A protein that binds RNA sets a would-be partner an awkward chemical problem. Its charged side chains are comfortable in water, its nonpolar ones need a close fit, and a binder must repay the cost of every water molecule it displaces. Here the target was the RNA-binding protein KhpA, and the binder was a nanobody, whose variable loops are called CDR1, CDR2 and CDR3.

Target sequence: MTMKMLVETIVKPLVDHPGDVKVTQELCNGEIKYRLTVHPEDVGKVIGKQGKVAKAIRMLLYSVGHHNDENVTLEIQ

Starting nanobody: QVQLQESGGGLVQAGGSLRLSCAASGRSFIILKMGWYRQAPGKERELVATIHLLGTTKYADSVRGRFTIARDNAKNTVYLQMNSLNPEDTAVYYCNALVLLIKLKEVADYWGQGTQVTVSS

Folding the sequences together gives this model.
Amino acid sequence: MTMKMLVETIVKPLVDHPGDVKVTQELCNGEIKYRLTVHPEDVGKVIGKQGKVAKAIRMLLYSVGHHNDENVTLEIQ
Amino acid sequence: QVQLQESGGGLVQAGGSLRLSCAASGRSFIILKMGWYRQAPGKERELVATIHLLGTTKYADSVRGRFTIARDNAKNTVYLQMNSLNPEDTAVYYCNALVLLIKLKEVADYWGQGTQVTVSS
Repeated sequence: MTMKMLVETIVKPLVDHPGDVKVTQELCNGEIKYRLTVHPEDVGKVIGKQGKVAKAIRMLLYSVGHHNDENVTLEIQ
Repeated sequence: QVQLQESGGGLVQAGGSLRLSCAASGRSFIILKMGWYRQAPGKERELVATIHLLGTTKYADSVRGRFTIARDNAKNTVYLQMNSLNPEDTAVYYCNALVLLIKLKEVADYWGQGTQVTVSS
């Protein structure tokens, strides 16, 4: 299972438009940047109350990235 | 809601082994991370081991090489195999799960009630 698949597995059950969920990755200056795009009406669902869902997703990506000696970030759009 | 049920604790002689289990049950949830913490009398609760949804593990230095955490995703269960136990491992061991509640779009930590592990010399 890839980090893209991890993000998709977490996000798709949360949203009303799972078909619009897209995760891309980009290597930028030694950093792996993951970009999550969802339907505009679903952005709040992915962020969650007080940003707690987004924070949890970022914590998982950061922990997995650190384990692999990778600098990883997540942007949610 | 999610409930955590722990099992496998008890009394064991030094050099022995125990296997702890923790099963999560409930509706409409995803377990993002599960793990074990422990608390000895007069000490603060400390991390023992964690395992993330992707299978990435982390161990406290004091248990690395002796303890193994494993996850059965189909059963939402985490196991802690504890080998080469010594008296310093005596503590209450707590299961913890970081859970995404799908319908509420919320993240919550759940804790078990704890299970005593006693290692006699």

All structures and changes in binding were computed by prediction, and none was measured at the bench. Residues are numbered sequentially along each chain, not by an antibody convention. Each round was made from, and compared with, the best design so far, called the template.

## Round 1: Position 53

The first swap put glutamine in place of Leu53, in CDR2. The starting nanobody had no reliable placement on the target, so the leucine had no assignable partners. The prediction was that the swap left binding about unchanged, and the template stood. The glutamine lay against the target's Leu6, but with so uncertain a baseline this taught little.

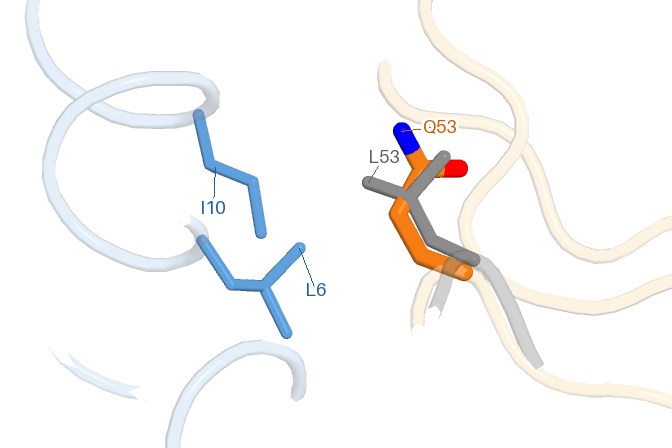
Glutamine in place of Leu53, near Leu6 and Ile10, with the old side chain gray, the new one orange and the target's residues blue. Here and below, any dashes link polar atoms that lie close in one sampled model; the text goes by what most predictions agree on, which may be fewer bonds.

## Round 2: Position 32

Consider next isoleucine in place of Leu32, a CDR1 residue whose contacts were likewise unknown. This was predicted to hurt binding and was discarded. Isoleucine branches closer to the backbone than leucine does, which may have mattered, but neither design docked convincingly enough to show a cause.

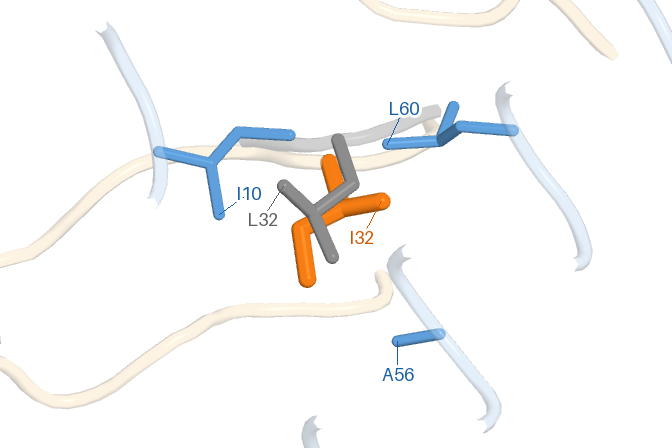
Isoleucine in place of Leu32, with the target's Ile10, Ala56 and Leu60.

## Round 3: Position 107

In CDR3, leucine was put in place of Val107, which had no established contacts. So edited, the nanobody was expected to bind less strongly, and valine stayed. The position of the complex remained uncertain, leaving the loss unexplained.

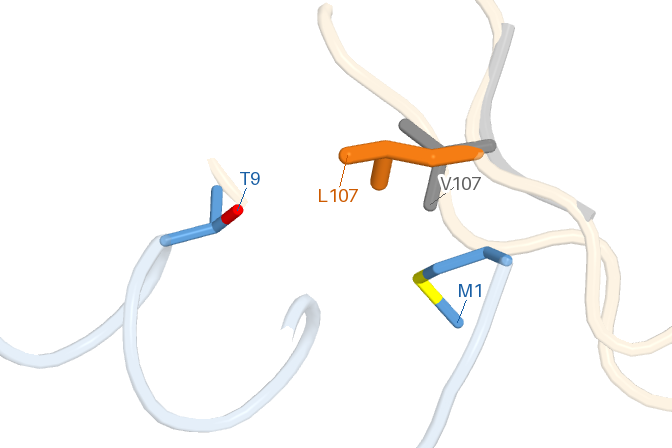
Leucine in place of Val107, with the old binder laid onto the new pose and the target's Met1 and Thr9 drawn.

## Round 4: Position 57

Asparagine went in place of Thr57, a CDR2 residue with no known partner. The forecast was for much the same binding, so the template was retained. One small polar side chain had replaced another, and still no dependable binding geometry emerged.

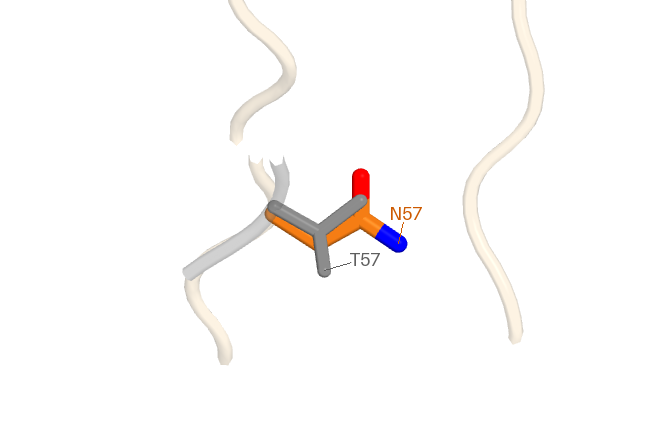
Asparagine in place of Thr57, with no target residue close enough to be drawn.

## Round 5: Position 102

Now take tyrosine in place of Ile102, in CDR3, again with no trustworthy contacts beforehand. It helped predicted binding, and this design became the template. The tyrosine rested on the target's Pro13 and Leu14 and formed a hydrogen bond to the backbone of its Ile10. A broad ring against these nonpolar helix residues plausibly helped the nanobody settle into a defined position.

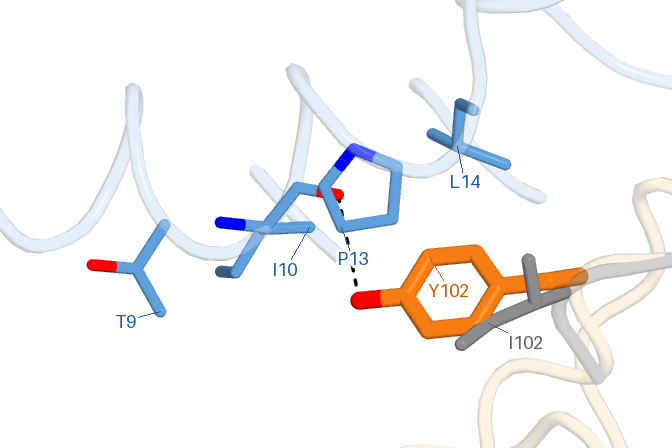
Tyrosine in place of Ile102, beside the target's Thr9, Ile10, Pro13 and Leu14.

## Round 6: Position 105

Glutamate was put in place of Lys105, a CDR3 residue that lay against the target's Leu14 and Lys45. With this swap the nanobody was expected to bind about as strongly, and the template stood. The glutamate kept both contacts and formed a salt bridge with Lys45, but the binder's Glu106 lost its own bridge to the target's Lys49. One ion pair had apparently been traded for another.

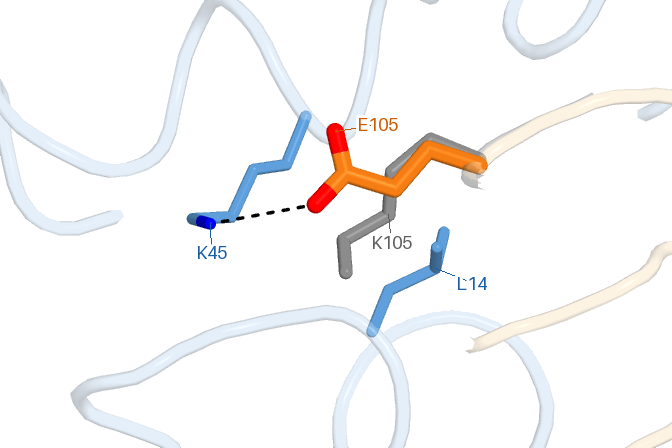
Glutamate in place of Lys105, with the target's Leu14 and Lys45.

## Round 7: Position 102

Phenylalanine in place of Tyr102 removed the hydroxyl from a residue that touched the target's Pro13 and Leu14 and hydrogen-bonded to its Ile10 backbone. The calculation suggested that binding was essentially unchanged, and tyrosine stayed. The ring kept its packing without the hydrogen bond, so that bond probably contributed little.

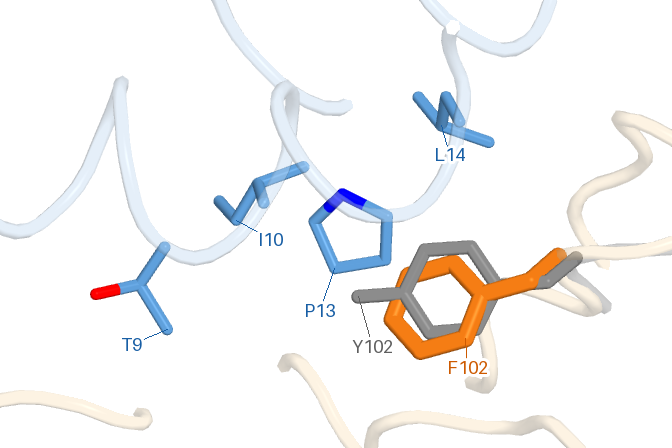
Phenylalanine in place of Tyr102, near the target's Thr9, Ile10, Pro13 and Leu14.

## Round 8: Position 105

The next case was tyrosine in place of Lys105, the residue lying on the target's Leu14 and Lys45. It was predicted to help binding and entered the template. Tyr105 retained both partners and added a backbone-to-backbone hydrogen bond with the target's Lys49, while the binder's Tyr102 lost its bond to Ile10. A ring may cover leucine and the hydrocarbon stem of lysine better than either charged side chain had.

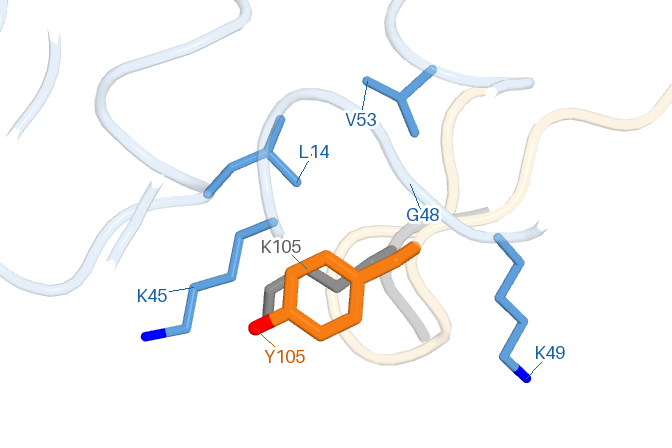
Tyrosine in place of Lys105, among the target's Leu14, Lys45, Gly48, Lys49 and Val53.

## Round 9: Position 54

Proline went in place of Leu54, in CDR2, where the leucine touched the target's Met1, Thr2, Met3, Leu6 and Val64. Edited thus, the nanobody was expected to bind more strongly, and proline was carried forward. Of those partners it kept only Leu6 and Val64. The binder's Leu32 also left the target's Leu60, and Glu106 lost its bridge to Lys49. The contacts do not explain the gain, though proline may have stiffened the loop in a useful shape.

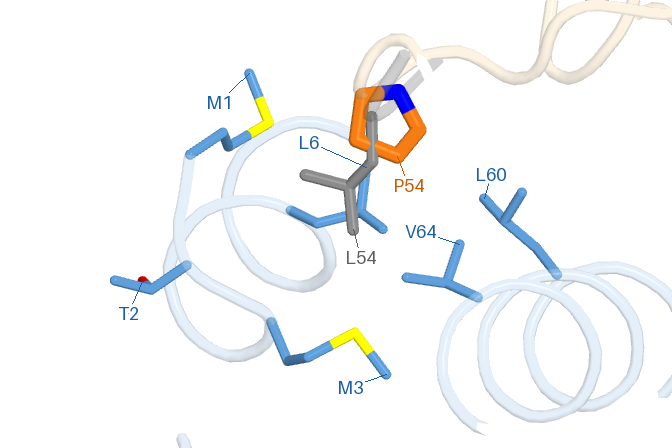
Proline in place of Leu54, with the target's Met1, Thr2, Met3, Leu6, Leu60 and Val64.

## Round 10: Position 53

Glutamine in place of Leu53 was tried again, now that the leucine sat against the target's Leu6 and Ile10. The prediction was that it weakened binding greatly, and it was rejected. Glutamine reached Leu6 but not Ile10. Elsewhere, the binder's His52 lost its packing on the target's Ser63, while Ile30 met Pro13 and Leu32 regained Leu60. A polar amide probably suited this greasy patch poorly, a cost that could not show in round 1, when there was no settled interface to disturb.

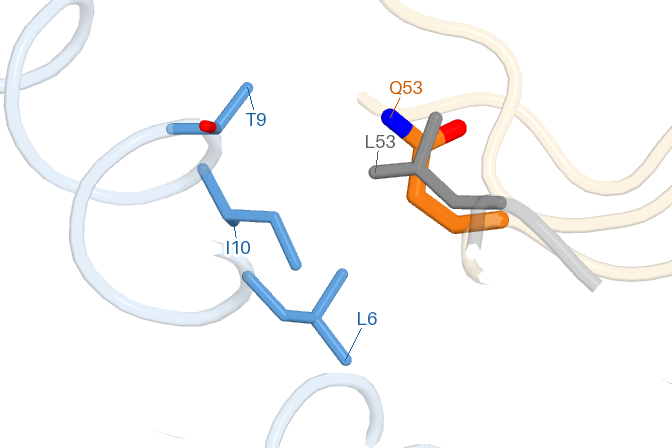
Glutamine in place of Leu53, beside the target's Leu6, Thr9 and Ile10.

## Round 11: Position 33

Turn now to isoleucine in place of Lys33, a CDR1 residue that made no lasting contact with the target. This helped predicted binding and was adopted. The isoleucine only grazed the target's Met59 and Leu60, and the binder's Glu106 recovered its salt bridge with Lys49. Removing a charge from beside nonpolar residues may have mattered more than the light new contact.

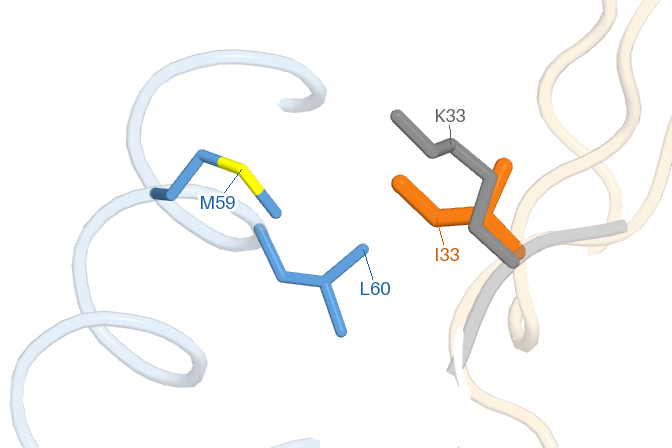
Isoleucine in place of Lys33, near the target's Met59 and Leu60.

## Round 12: Position 33

Arginine was then put in place of Ile33, which brushed the target's Met59 and Leu60. This version was expected to bind less strongly, so isoleucine remained. Like the original lysine, arginine found no stable partner. Both results suggested that a long, positively charged side chain was ill suited to this edge of the site.

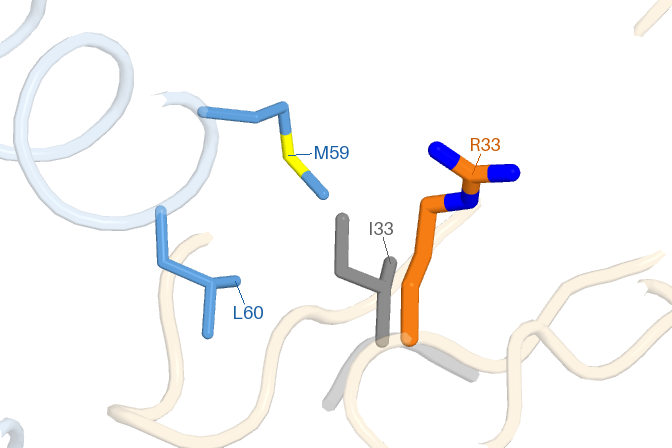
Arginine in place of Ile33, with the target's Met59 and Leu60.

## Round 13: Position 102

Threonine went in place of Tyr102, whose ring lay on the target's Pro13 and Leu14. The forecast was that binding stayed about the same, and the template was kept. Threonine touched only Leu14, but the binder's Ile30 now met Pro13, perhaps making up the difference. In this template, at least, the ring appeared dispensable.

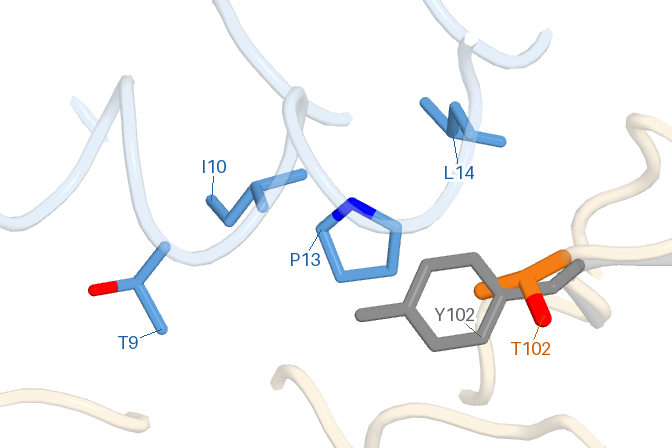
Threonine in place of Tyr102, near the target's Thr9, Ile10, Pro13 and Leu14.

## Round 14: Position 98

Consider isoleucine in place of Leu98, a CDR3 residue in glancing contact with the target's Met59. It made no clear difference to predicted binding and was not retained. The isoleucine had no persistent partner, so the touch on Met59 was probably worth little.

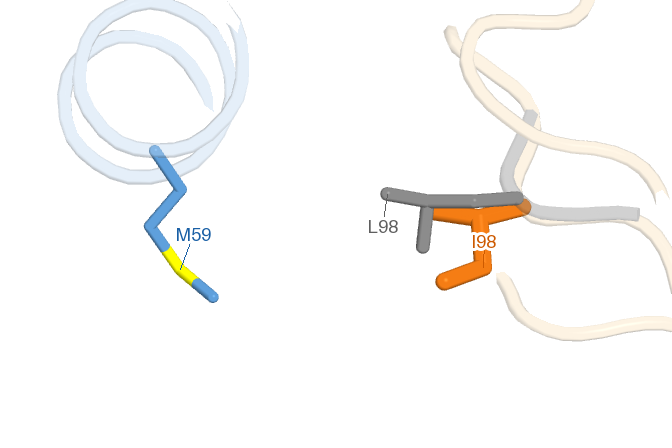
Isoleucine in place of Leu98, with the target's Met59.

## Round 15: Position 102

Arginine was put in place of Tyr102, the ring covering the target's Pro13 and Leu14. With this change, the nanobody was expected to bind less strongly, and tyrosine stayed. Arginine touched Leu14 while the binder's Ile30 took up Pro13, just as with threonine, so contacts alone did not account for the loss. Its positive charge, beside a nonpolar patch on a lysine-rich target, was a plausible cause.

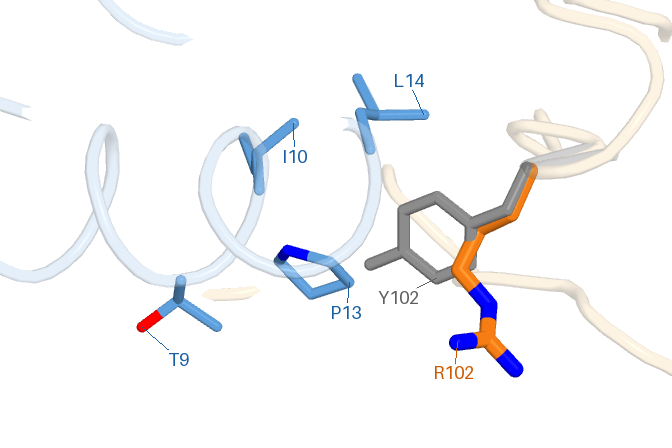
Arginine in place of Tyr102, beside the target's Thr9, Ile10, Pro13 and Leu14.

## Round 16: Position 52

Leucine went in place of His52, a CDR2 residue that leaned on the target's Leu60 and hydrogen-bonded to its Ser63. The prediction was that the swap strengthened binding, and it joined the template. Leucine gave up the hydrogen bond but nestled against Leu60, Ser63 and Val64. Nonpolar coverage of this helix seemed to be worth more than a bond that water could also supply.

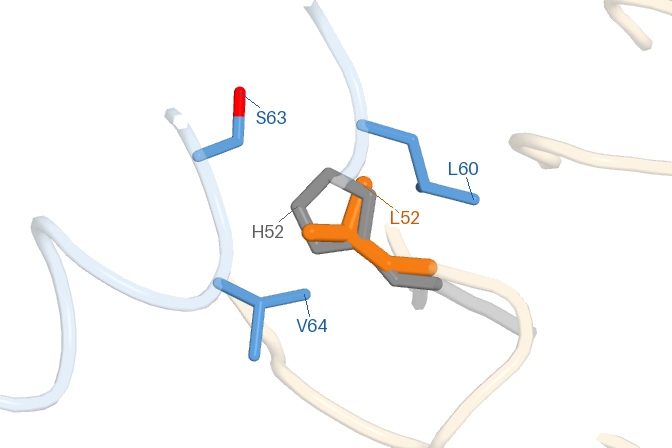
Leucine in place of His52, against the target's Leu60, Ser63 and Val64.

## Round 17: Positions 98 and 104

Two CDR3 swaps came together: phenylalanine in place of Leu98, which skimmed the target's Met59, and glutamate in place of Leu104, which had no consistent contact. The pair was predicted to help binding, and both were kept. Phe98 settled on the target's Ala56, which the binder's Val107 ceased to touch, and Glu104 came lightly against the target's Lys49. A large ring can fill the space over a small alanine, and an acid complements lysine, but neither swap was tested alone, so the credit could not be assigned.

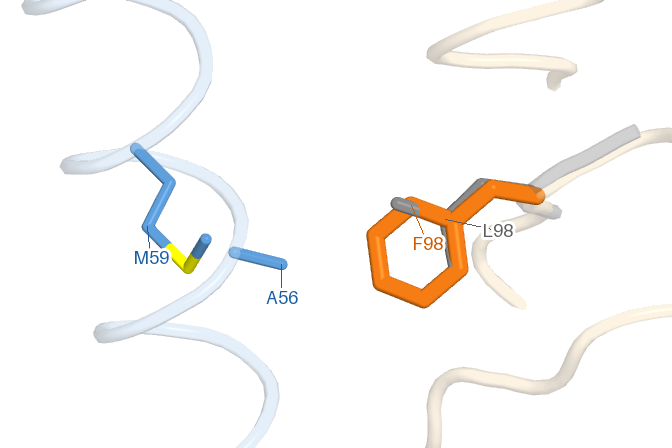
Phenylalanine in place of Leu98, with the target's Ala56 and Met59.

## Round 18: Position 32

Glutamate was put in place of Leu32, which rested on the target's Ile10 and Leu60. So edited, the nanobody was expected to bind far less strongly, and the swap was dropped. The complex no longer had a reliable arrangement at all. Burying a charge between these hydrocarbon side chains was probably too costly, and the earlier setback with isoleucine hinted that shape mattered too.

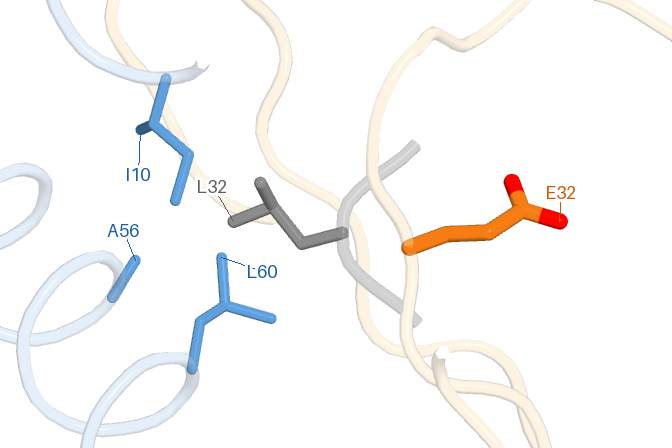
Glutamate in place of Leu32, with the target's Ile10, Ala56 and Leu60.

## The resulting design

The best design was the template from round 17, carrying Ile33, Leu52, Pro54, Phe98, Tyr102, Glu104 and Tyr105. Its predicted binding was far better than that of the starting nanobody, and its interface was modelled with confidence.

Final nanobody: QVQLQESGGGLVQAGGSLRLSCAASGRSFIILIMGWYRQAPGKERELVATILLPGTTKYADSVRGRFTIARDNAKNTVYLQMNSLNPEDTAVYYCNAFVLLYKEYEVADYWGQGTQVTVSS

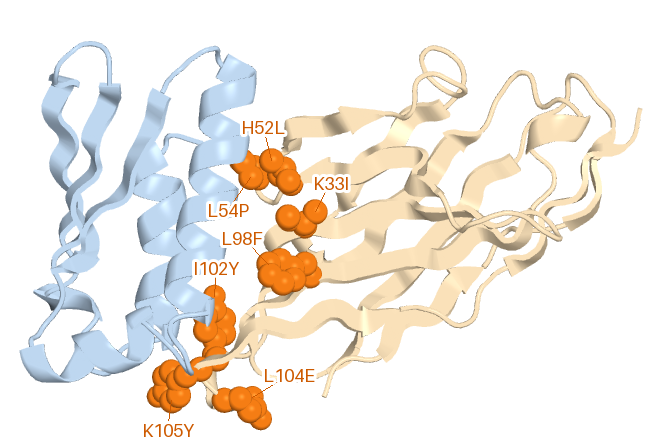
The whole final complex, with the target pale blue, the binder pale orange and the side chains that differ from the start as orange spheres.

## What the target asks of a binder

The predictions favored broad nonpolar coverage of the target's helices. The binder's Leu32 lay on the target's Ile10 and Leu60, and its Leu53 on Leu6 and Ile10. Leucine was the preferred side chain at both positions. Beside them, Leu52 covered the target's Leu60, Ser63 and Val64, compact Pro54 met Met1, Leu6 and Val64, and Thr56 touched His67.

In CDR3, tyrosine was favored at 105, against the target's Leu14 and Lys45. Position 102, over Pro13 and Leu14, accepted tyrosine, phenylalanine or threonine, and the tyrosine's hydrogen bond to Ile10, present again in the final model, seemed optional. The binder's Phe98 lay on the target's Ala56, Leu100 on Leu14 and Val53, and Val107 on Lys52 and Val53. Acidic side chains found a place near the target's Lys49, where Glu106 formed a salt bridge, although a new bridge from position 105 brought no net gain.

The predictions argued against glutamate or isoleucine at 32, glutamine at 53, lysine or arginine at 33, and arginine at 102. On the whole they favored well-fitted, uncharged side chains over the greasy helical face, with negative charge reserved for the lysine-bearing loop beside it.